Student: The target is a DUF3303 domain-containing protein from Rhodospirillales: MKNYIATHSFFSEKLKADCFEAIGSMSEGEIASSMTGERAICQMTWHDGGIGMEMVCWWKAESPDAIIDQLGDMNSFFTTESKELDQTIDFNAMRG

The starting nanobody is: QVQLVETGGGLVQPGGSLKLSCAASGSTSSIFAMGWYRQAPGKQRELVATMFSDGGTYSEDSVKGRFTISRDNAKNTVYLQMNSLKPEDTAVYYCNAARPSAGGRSYWGQGTQVTVSS

Predicted complex (target, then binder):
Amino acid sequence: MKNYIATHSFFSEKLKADCFEAIGSMSEGEIASSMTGERAICQMTWHDGGIGMEMVCWWKAESPDAIIDQLGDMNSFFTTESKELDQTIDFNAMRG
Amino acid sequence: QVQLVETGGGLVQPGGSLKLSCAASGSTSSIFAMGWYRQAPGKQRELVATMFSDGGTYSEDSVKGRFTISRDNAKNTVYLQMNSLKPEDTAVYYCNAARPSAGGRSYWGQGTQVTVSS
Repeated sequence: MKNYIATHSFFSEKLKADCFEAIGSMSEGEIASSMTGERAICQMTWHDGGIGMEMVCWWKAESPDAIIDQLGDMNSFFTTESKELDQTIDFNAMRG
Repeated sequence: QVQLVETGGGLVQPGGSLKLSCAASGSTSSIFAMGWYRQAPGKQRELVATMFSDGGTYSEDSVKGRFTISRDNAKNTVYLQMNSLKPEDTAVYYCNAARPSAGGRSYWGQGTQVTVSS
């Protein structure tokens, strides 16, 4: 699996609100399961609490297509662009 | 469960037109968004256009003014009218149908090839 940063751009303010409402109706286990597949596993999502029109995710995935496939119904709320990043610097490991 | 069948792909000269169709069957009442992605060789799949259940649409900037998405609600079918086709529009075009949910899988067609070459 490779590392990707995926940027999700909402189609509209209404669809952004609908997205957060849909996520808010799910348990933590349901959210985790929806973001965990054989070909793509979301590691973290960063967002600003709905102020802006973007969310950023770190994925471990086989390809950008695998991320789109795993997102599934979430693709009705936003577009996604993924960028592969193959180098990692872990400052926490460096701090000891 | 939803099945999607794409038709209308083919070979066309630059400047030509094609109309793609995507017919949905099965449990279609919950579908919120139906639209088109495309994938050129060696590139990631990109969203081209989508139609929402309220009639709203989205089109990516590179196809605005050239491609028009439309819908026949009675047939659960969306269409992509592609005009002024360019070689860079060459791709497999995939239909996608999604619900207004966060946890479900969306549905994909098998794709239809569009080739624009002189």

Tutor: All structures and binding changes here come from computational predictions rather than measurements.

Student: Numbering each chain sequentially, does the nanobody bind more strongly or weakly with P100R and G104V in CDR3?

Tutor: Far more weakly, by prediction. Pro100 only grazes the target, while Gly104 makes a backbone hydrogen bond with the target's Asp73. The variant has no reliable pose, and this round cannot separate the two changes.

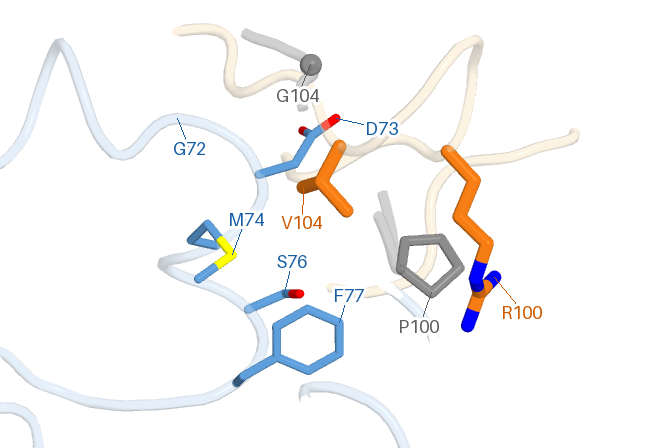
P100R and G104V overlaid on the parent pose near Asp73, Ser76 and Phe77, with old side chains gray, new ones orange and target residues blue. In every panel, a dashed line is a polar contact in that particular model; the description keeps to bonds found in a majority of the models.

Student: What is the effect of A98V, also in CDR3?

Tutor: Strongly negative, in the model. Ala98 lightly brushes the target's Asp73 and Ser76, and valine leaves no dependable pose. A branched, greasy group may fit poorly beside those polar residues.

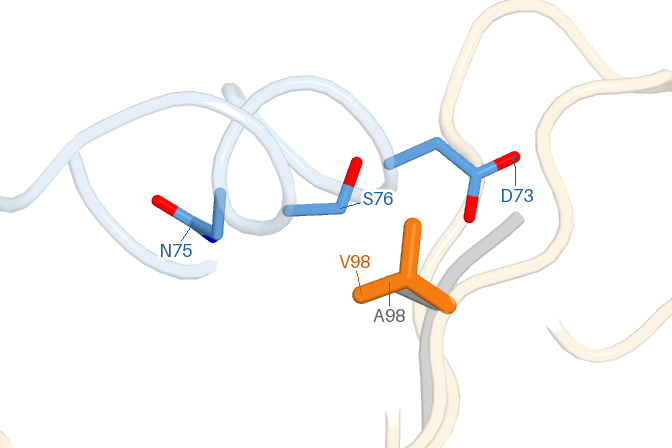
A98V overlaid on the parent pose, beside Asp73, Asn75 and Ser76.

Student: Is A98I worth synthesizing for tighter binding?

Tutor: No, predicted binding is far worse, again without a settled pose. Isoleucine branches next to the backbone as valine does, so it plausibly has the same difficulty.

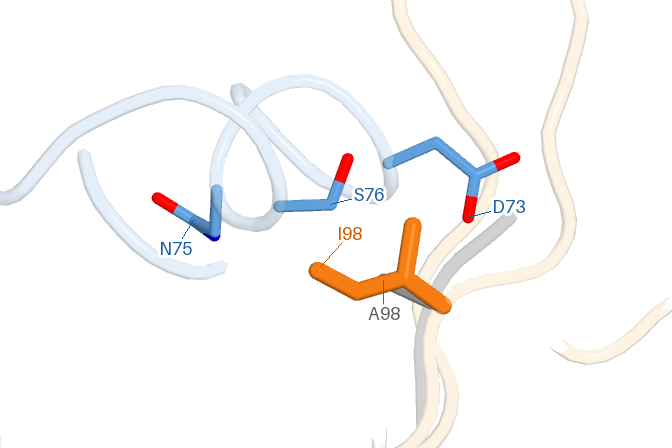
A98I overlaid on the parent pose, beside Asp73, Asn75 and Ser76.

Student: Is A33P with S101Y stronger or weaker?

Tutor: Much weaker, the model says, with no trustworthy pose. Ala33 in CDR1 rests against the target's Ser76, and Ser101 in CDR3 hydrogen-bonds to Asp73. Proline constrains the backbone and tyrosine adds a large ring; either could be responsible.

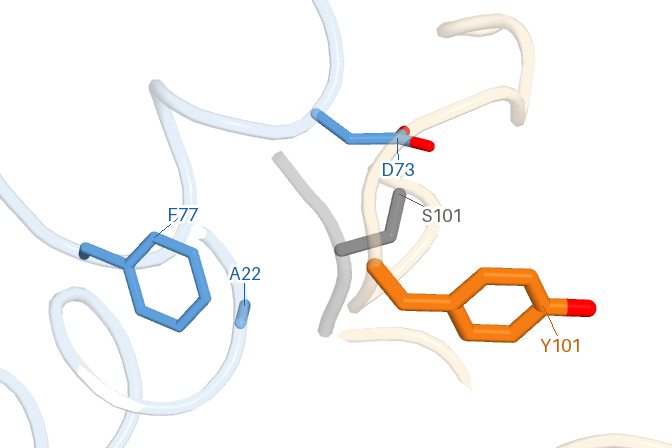
S101Y overlaid on the parent pose, near Ala22, Asp73 and Phe77.

Student: What does M34R do to binding?

Tutor: Its predicted effect is neutral. Neither methionine nor arginine at this CDR1 position keeps a steady contact with the target, and the parent sequence stays.

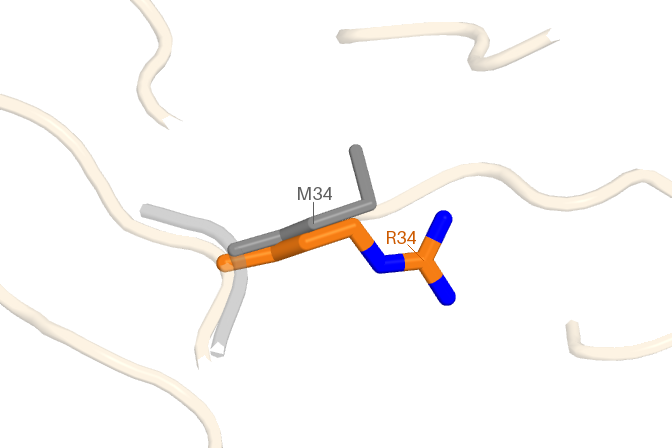
M34R, with no target residue close enough to be drawn.

Student: Would F52Y be worth making?

Tutor: No, it is expected to bind far worse. Phe52 in CDR2 lies against the target's Phe11 and Leu15, and tyrosine yields no reliable pose. Its hydroxyl may be hard to accommodate on that hydrophobic patch.

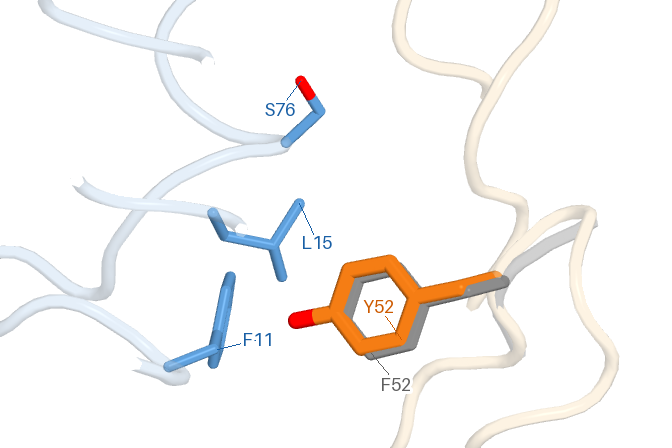
F52Y overlaid on the parent pose, beside Phe11 and Leu15.

Student: Do R105S and S106D together strengthen or weaken binding?

Tutor: They greatly weaken predicted binding, leaving the pose uncertain. In CDR3, Arg105 leans on the target's Gln70 and hydrogen-bonds to its backbone, while Ser106 touches Gly72. Removing a positive charge and adding a negative one near the target's Asp69 and Asp73 could both hurt.

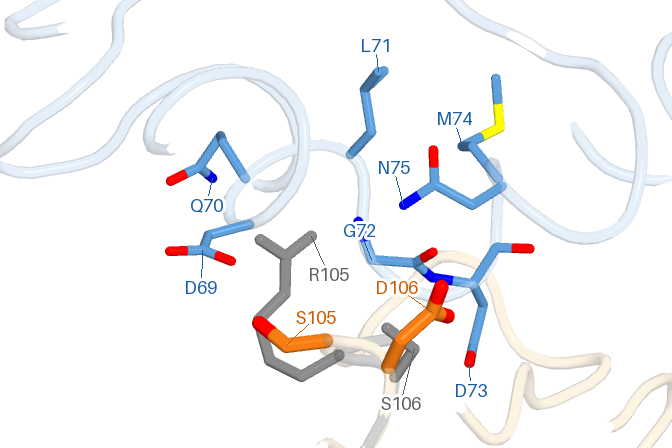
R105S and S106D overlaid on the parent pose, near Asp69, Gln70, Gly72 and Asp73.

Student: What is the effect of G104V alone?

Tutor: Strongly negative, as computed, with no dependable pose. Glycine allows backbone angles that valine resists, and the loop may need them for its hydrogen bond to Asp73. This could account for the first round, leaving P100R unjudged.

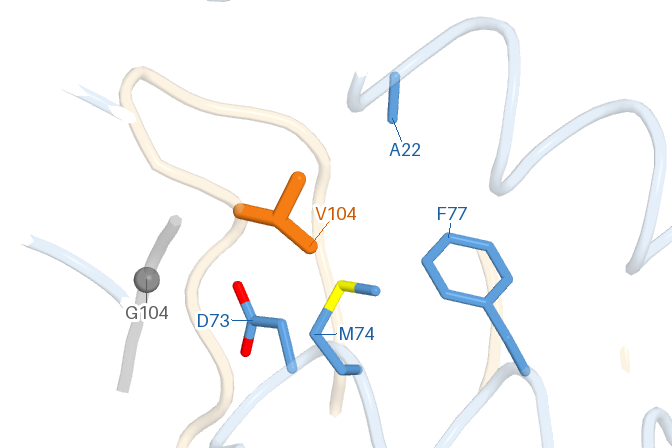
G104V near Ala22, Asp73, Met74 and Phe77.

Student: Should I synthesize S106M?

Tutor: No, modelled binding is worse. Methionine keeps serine's contact with the target's Gly72 and reaches Asn75, but the binder's Arg99 stops packing against Asp73 and its Ala102 loses Ile23. The longer side chain may nudge the loop out of place.

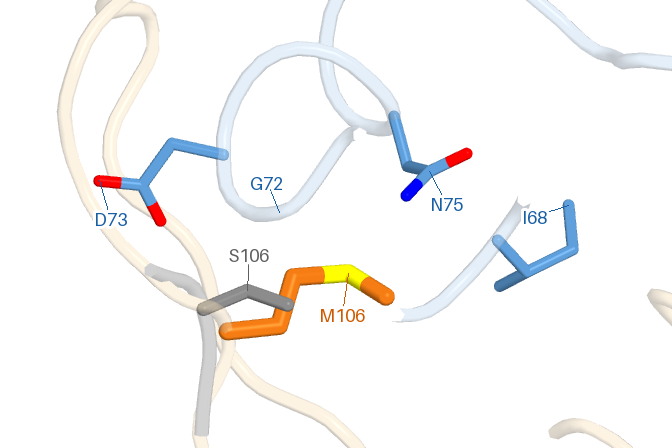
S106M among Ile68, Gly72, Asp73 and Asn75.

Student: Is A102V stronger or weaker than the parent sequence?

Tutor: Far stronger, by prediction. Ala102 in CDR3 touches the target's Ala22, Ile23 and Met74. Valine keeps Met74 and trades the other two for Met26, while the binder's Pro100 settles against Phe77. A little more hydrophobic bulk seems to suit the two methionines. This variant becomes the parent sequence.

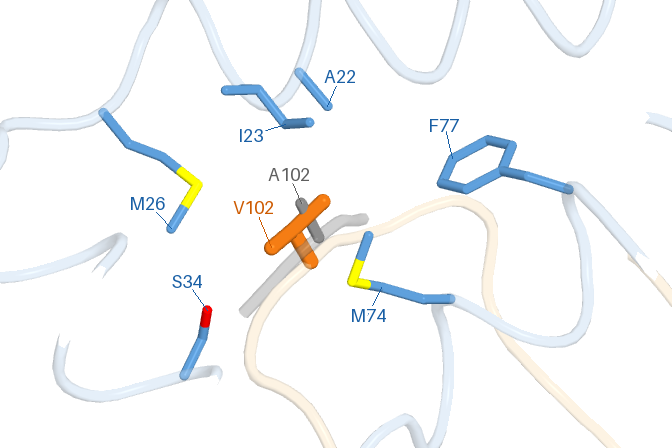
A102V among Ala22, Ile23, Met26 and Met74.

Student: On that background, what does A98K do?

Tutor: The predicted effect is strongly negative. Alanine's light touch on Asp73 and Ser76 gives way to an unresolved pose. Lysine could in principle pair with the aspartate, but may be too long for this spot.

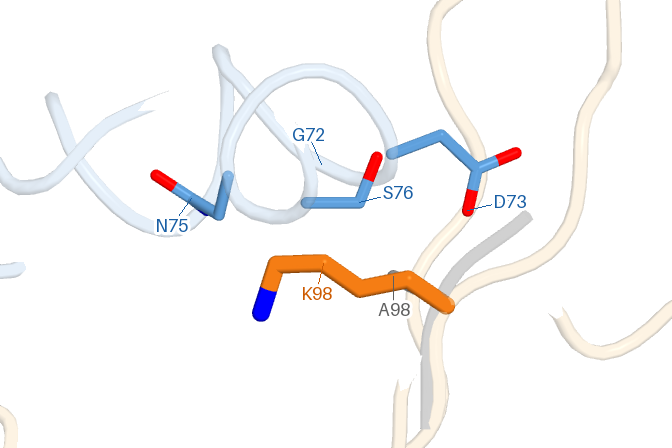
A98K overlaid on the parent pose, near Asp73, Asn75 and Ser76.

Student: Is A98S worth making?

Tutor: Probably not; computed binding is about unchanged. Serine skims Asp73 and Ser76 just as alanine does, so a small polar group appears tolerated. The parent sequence keeps alanine.

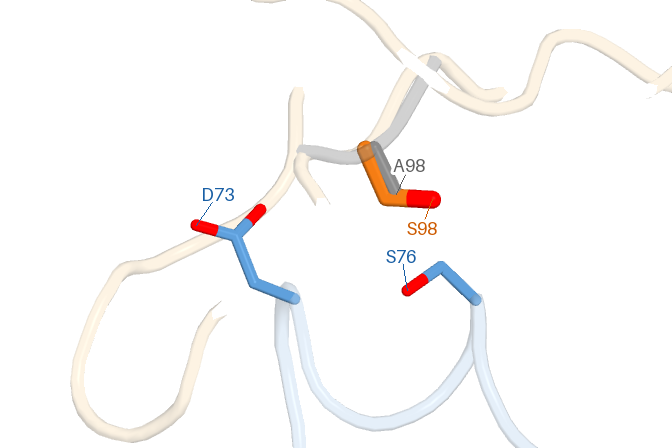
A98S beside Asp73 and Ser76.

Student: Is P100Q with V102L stronger or weaker?

Tutor: Far weaker, in the model. Gln100 retains the target's Phe77 and hydrogen-bonds to Asp18. Leu102 adds Ala22, Ile23 and Phe77 to valine's methionine contacts, and the binder's Phe32 gains Ser76. These added contacts don't explain the drop, and neither change is tested alone.

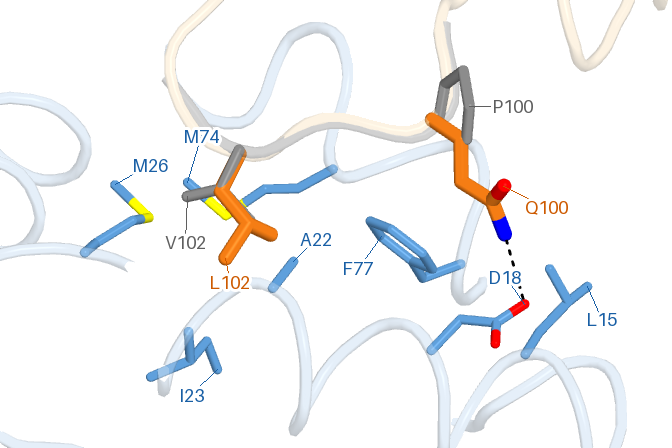
P100Q and V102L near Asp18, Ile23, Met26, Met74 and Phe77.

Student: What is the effect of F52S?

Tutor: Strongly negative, by prediction. The nanobody adopts a different pose, with Ser52 against the target's Lys14 and Leu15 instead of Phe11 and Leu15. Taken with the tyrosine result, this suggests the patch prefers a large, wholly nonpolar side chain.

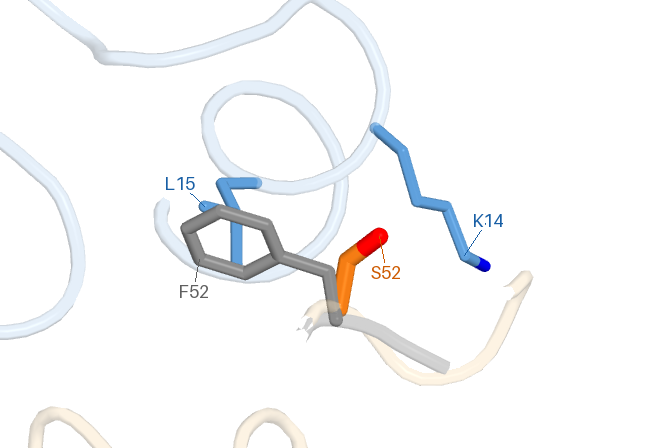
F52S near Lys14 and Leu15, with the old binder laid onto the new pose.

Student: Is A98N with R105K worth synthesizing?

Tutor: Likely yes; predicted binding improves. Asn98 packs against the target's Asp73, Asn75 and Ser76, going beyond alanine's glancing contact. Arg105 only grazes the target in this parent sequence, and lysine does likewise. The binder's Ser106 gains a hydrogen bond to the Gly72 backbone, while Pro100 loosens from Phe77. A compact amide plausibly suits this polar patch, but the credit belongs to the pair, and both carry forward.

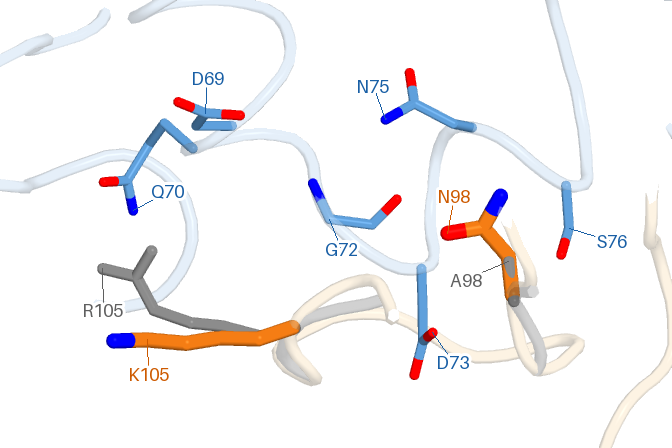
A98N and R105K near Gly72, Asp73, Asn75 and Ser76.

Student: Is V102W with K105R stronger or weaker?

Tutor: Much weaker, as modelled. Trp102 keeps the target's Met26 and Met74, adds Cys19 and Ile23, and hydrogen-bonds to Ser34. Arg105, like lysine, only brushes Gly72 and Asp73. Tryptophan may overfill the site, but the contacts don't show that, and the return to arginine could contribute.

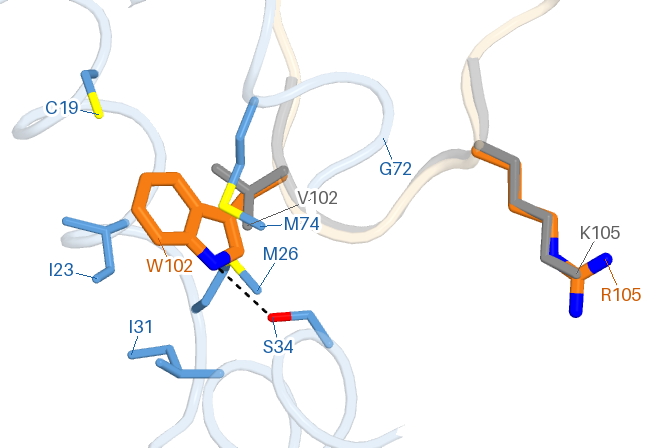
V102W and K105R near Cys19, Met26, Ser34, Gly72 and Met74.

Student: How does F32S affect binding?

Tutor: The prediction is neutral. Phe32 in CDR1 rests on the target's Leu15, whereas serine just skims Ser76, and the binder's Pro100 regains Phe77. The ring seems dispensable, though the parent sequence retains it.

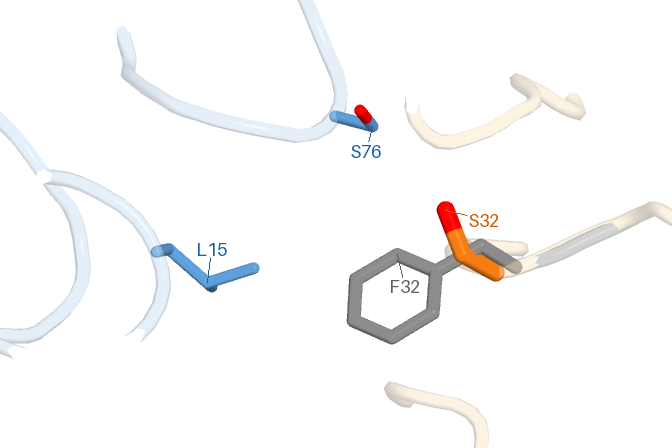
F32S near Leu15 and Ser76.

Student: Would P100K be worth making?

Tutor: Likely yes; it is expected to bind better. Pro100 hardly meets the target's Ser76 and Phe77. Lysine packs against Phe77 and Asp18 and forms a salt bridge with Asp18, while the binder's Phe32 gains Ser76. Those gains apparently outweigh the like charge of the target's nearby Lys14. The change is kept.

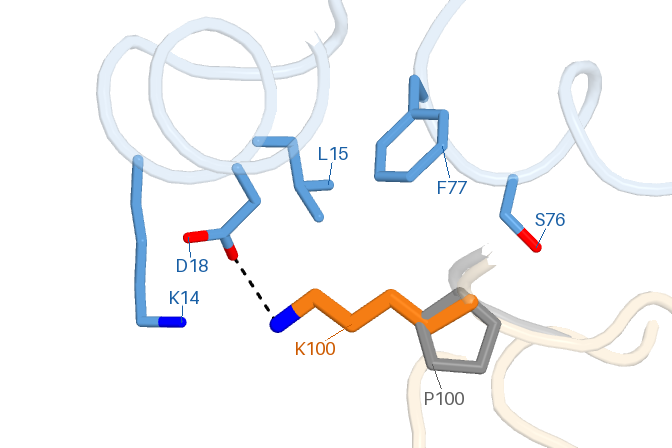
P100K among Lys14, Asp18, Ser76 and Phe77.

Student: Which design is best overall?

Tutor: The one carrying A98N, P100K, A102V and R105K, predicted with a confident interface to bind far better than the start: QVQLVETGGGLVQPGGSLKLSCAASGSTSSIFAMGWYRQAPGKQRELVATMFSDGGTYSEDSVKGRFTISRDNAKNTVYLQMNSLKPEDTAVYYCNANRKSVGGKSYWGQGTQVTVSS

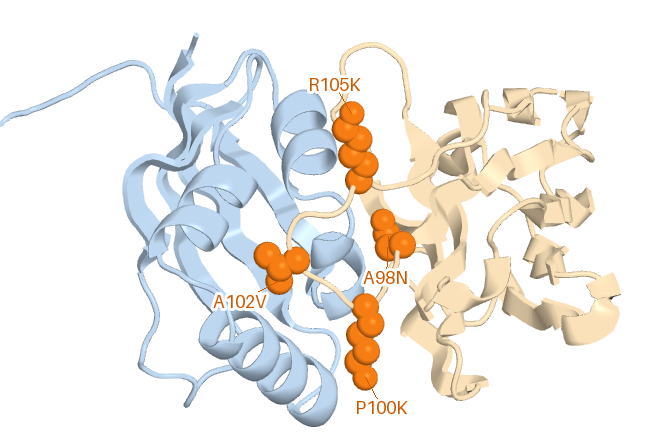
The final complex, with the target pale blue, the binder pale orange and side chains that differ from the start as orange spheres.

Student: What does this target want from a binder?

Tutor: The predictions favor a CDR3 gathered around the target's Asp73, held by the binder's Arg99 salt bridge, Ser101 hydrogen bond and Gly104 backbone. They favor a modest hydrophobic side chain, valine, at 102 against Met26 and Met74, and lysine at 100 reaching Asp18 and Phe77. Position 98 accepts alanine, serine or asparagine, the last improving predicted binding in company with Lys105. Position 106 prefers serine to methionine beside Gly72.

Outside that loop, the models favor Phe52 on the target's Phe11 and Leu15. The binder's Leu47 and Tyr58 also cover Phe11, Gln39 and Arg45 engage Asp65, Arg45 pairs with Asp69, and Trp108 rests on Ile68, though no round tests these.

The predictions argue against valine, isoleucine or lysine at 98, valine at 104, and tyrosine or serine at 52. They also warrant caution with residues larger than valine at 102, tried only alongside other changes: those variants touch more of the target yet are predicted to bind far worse.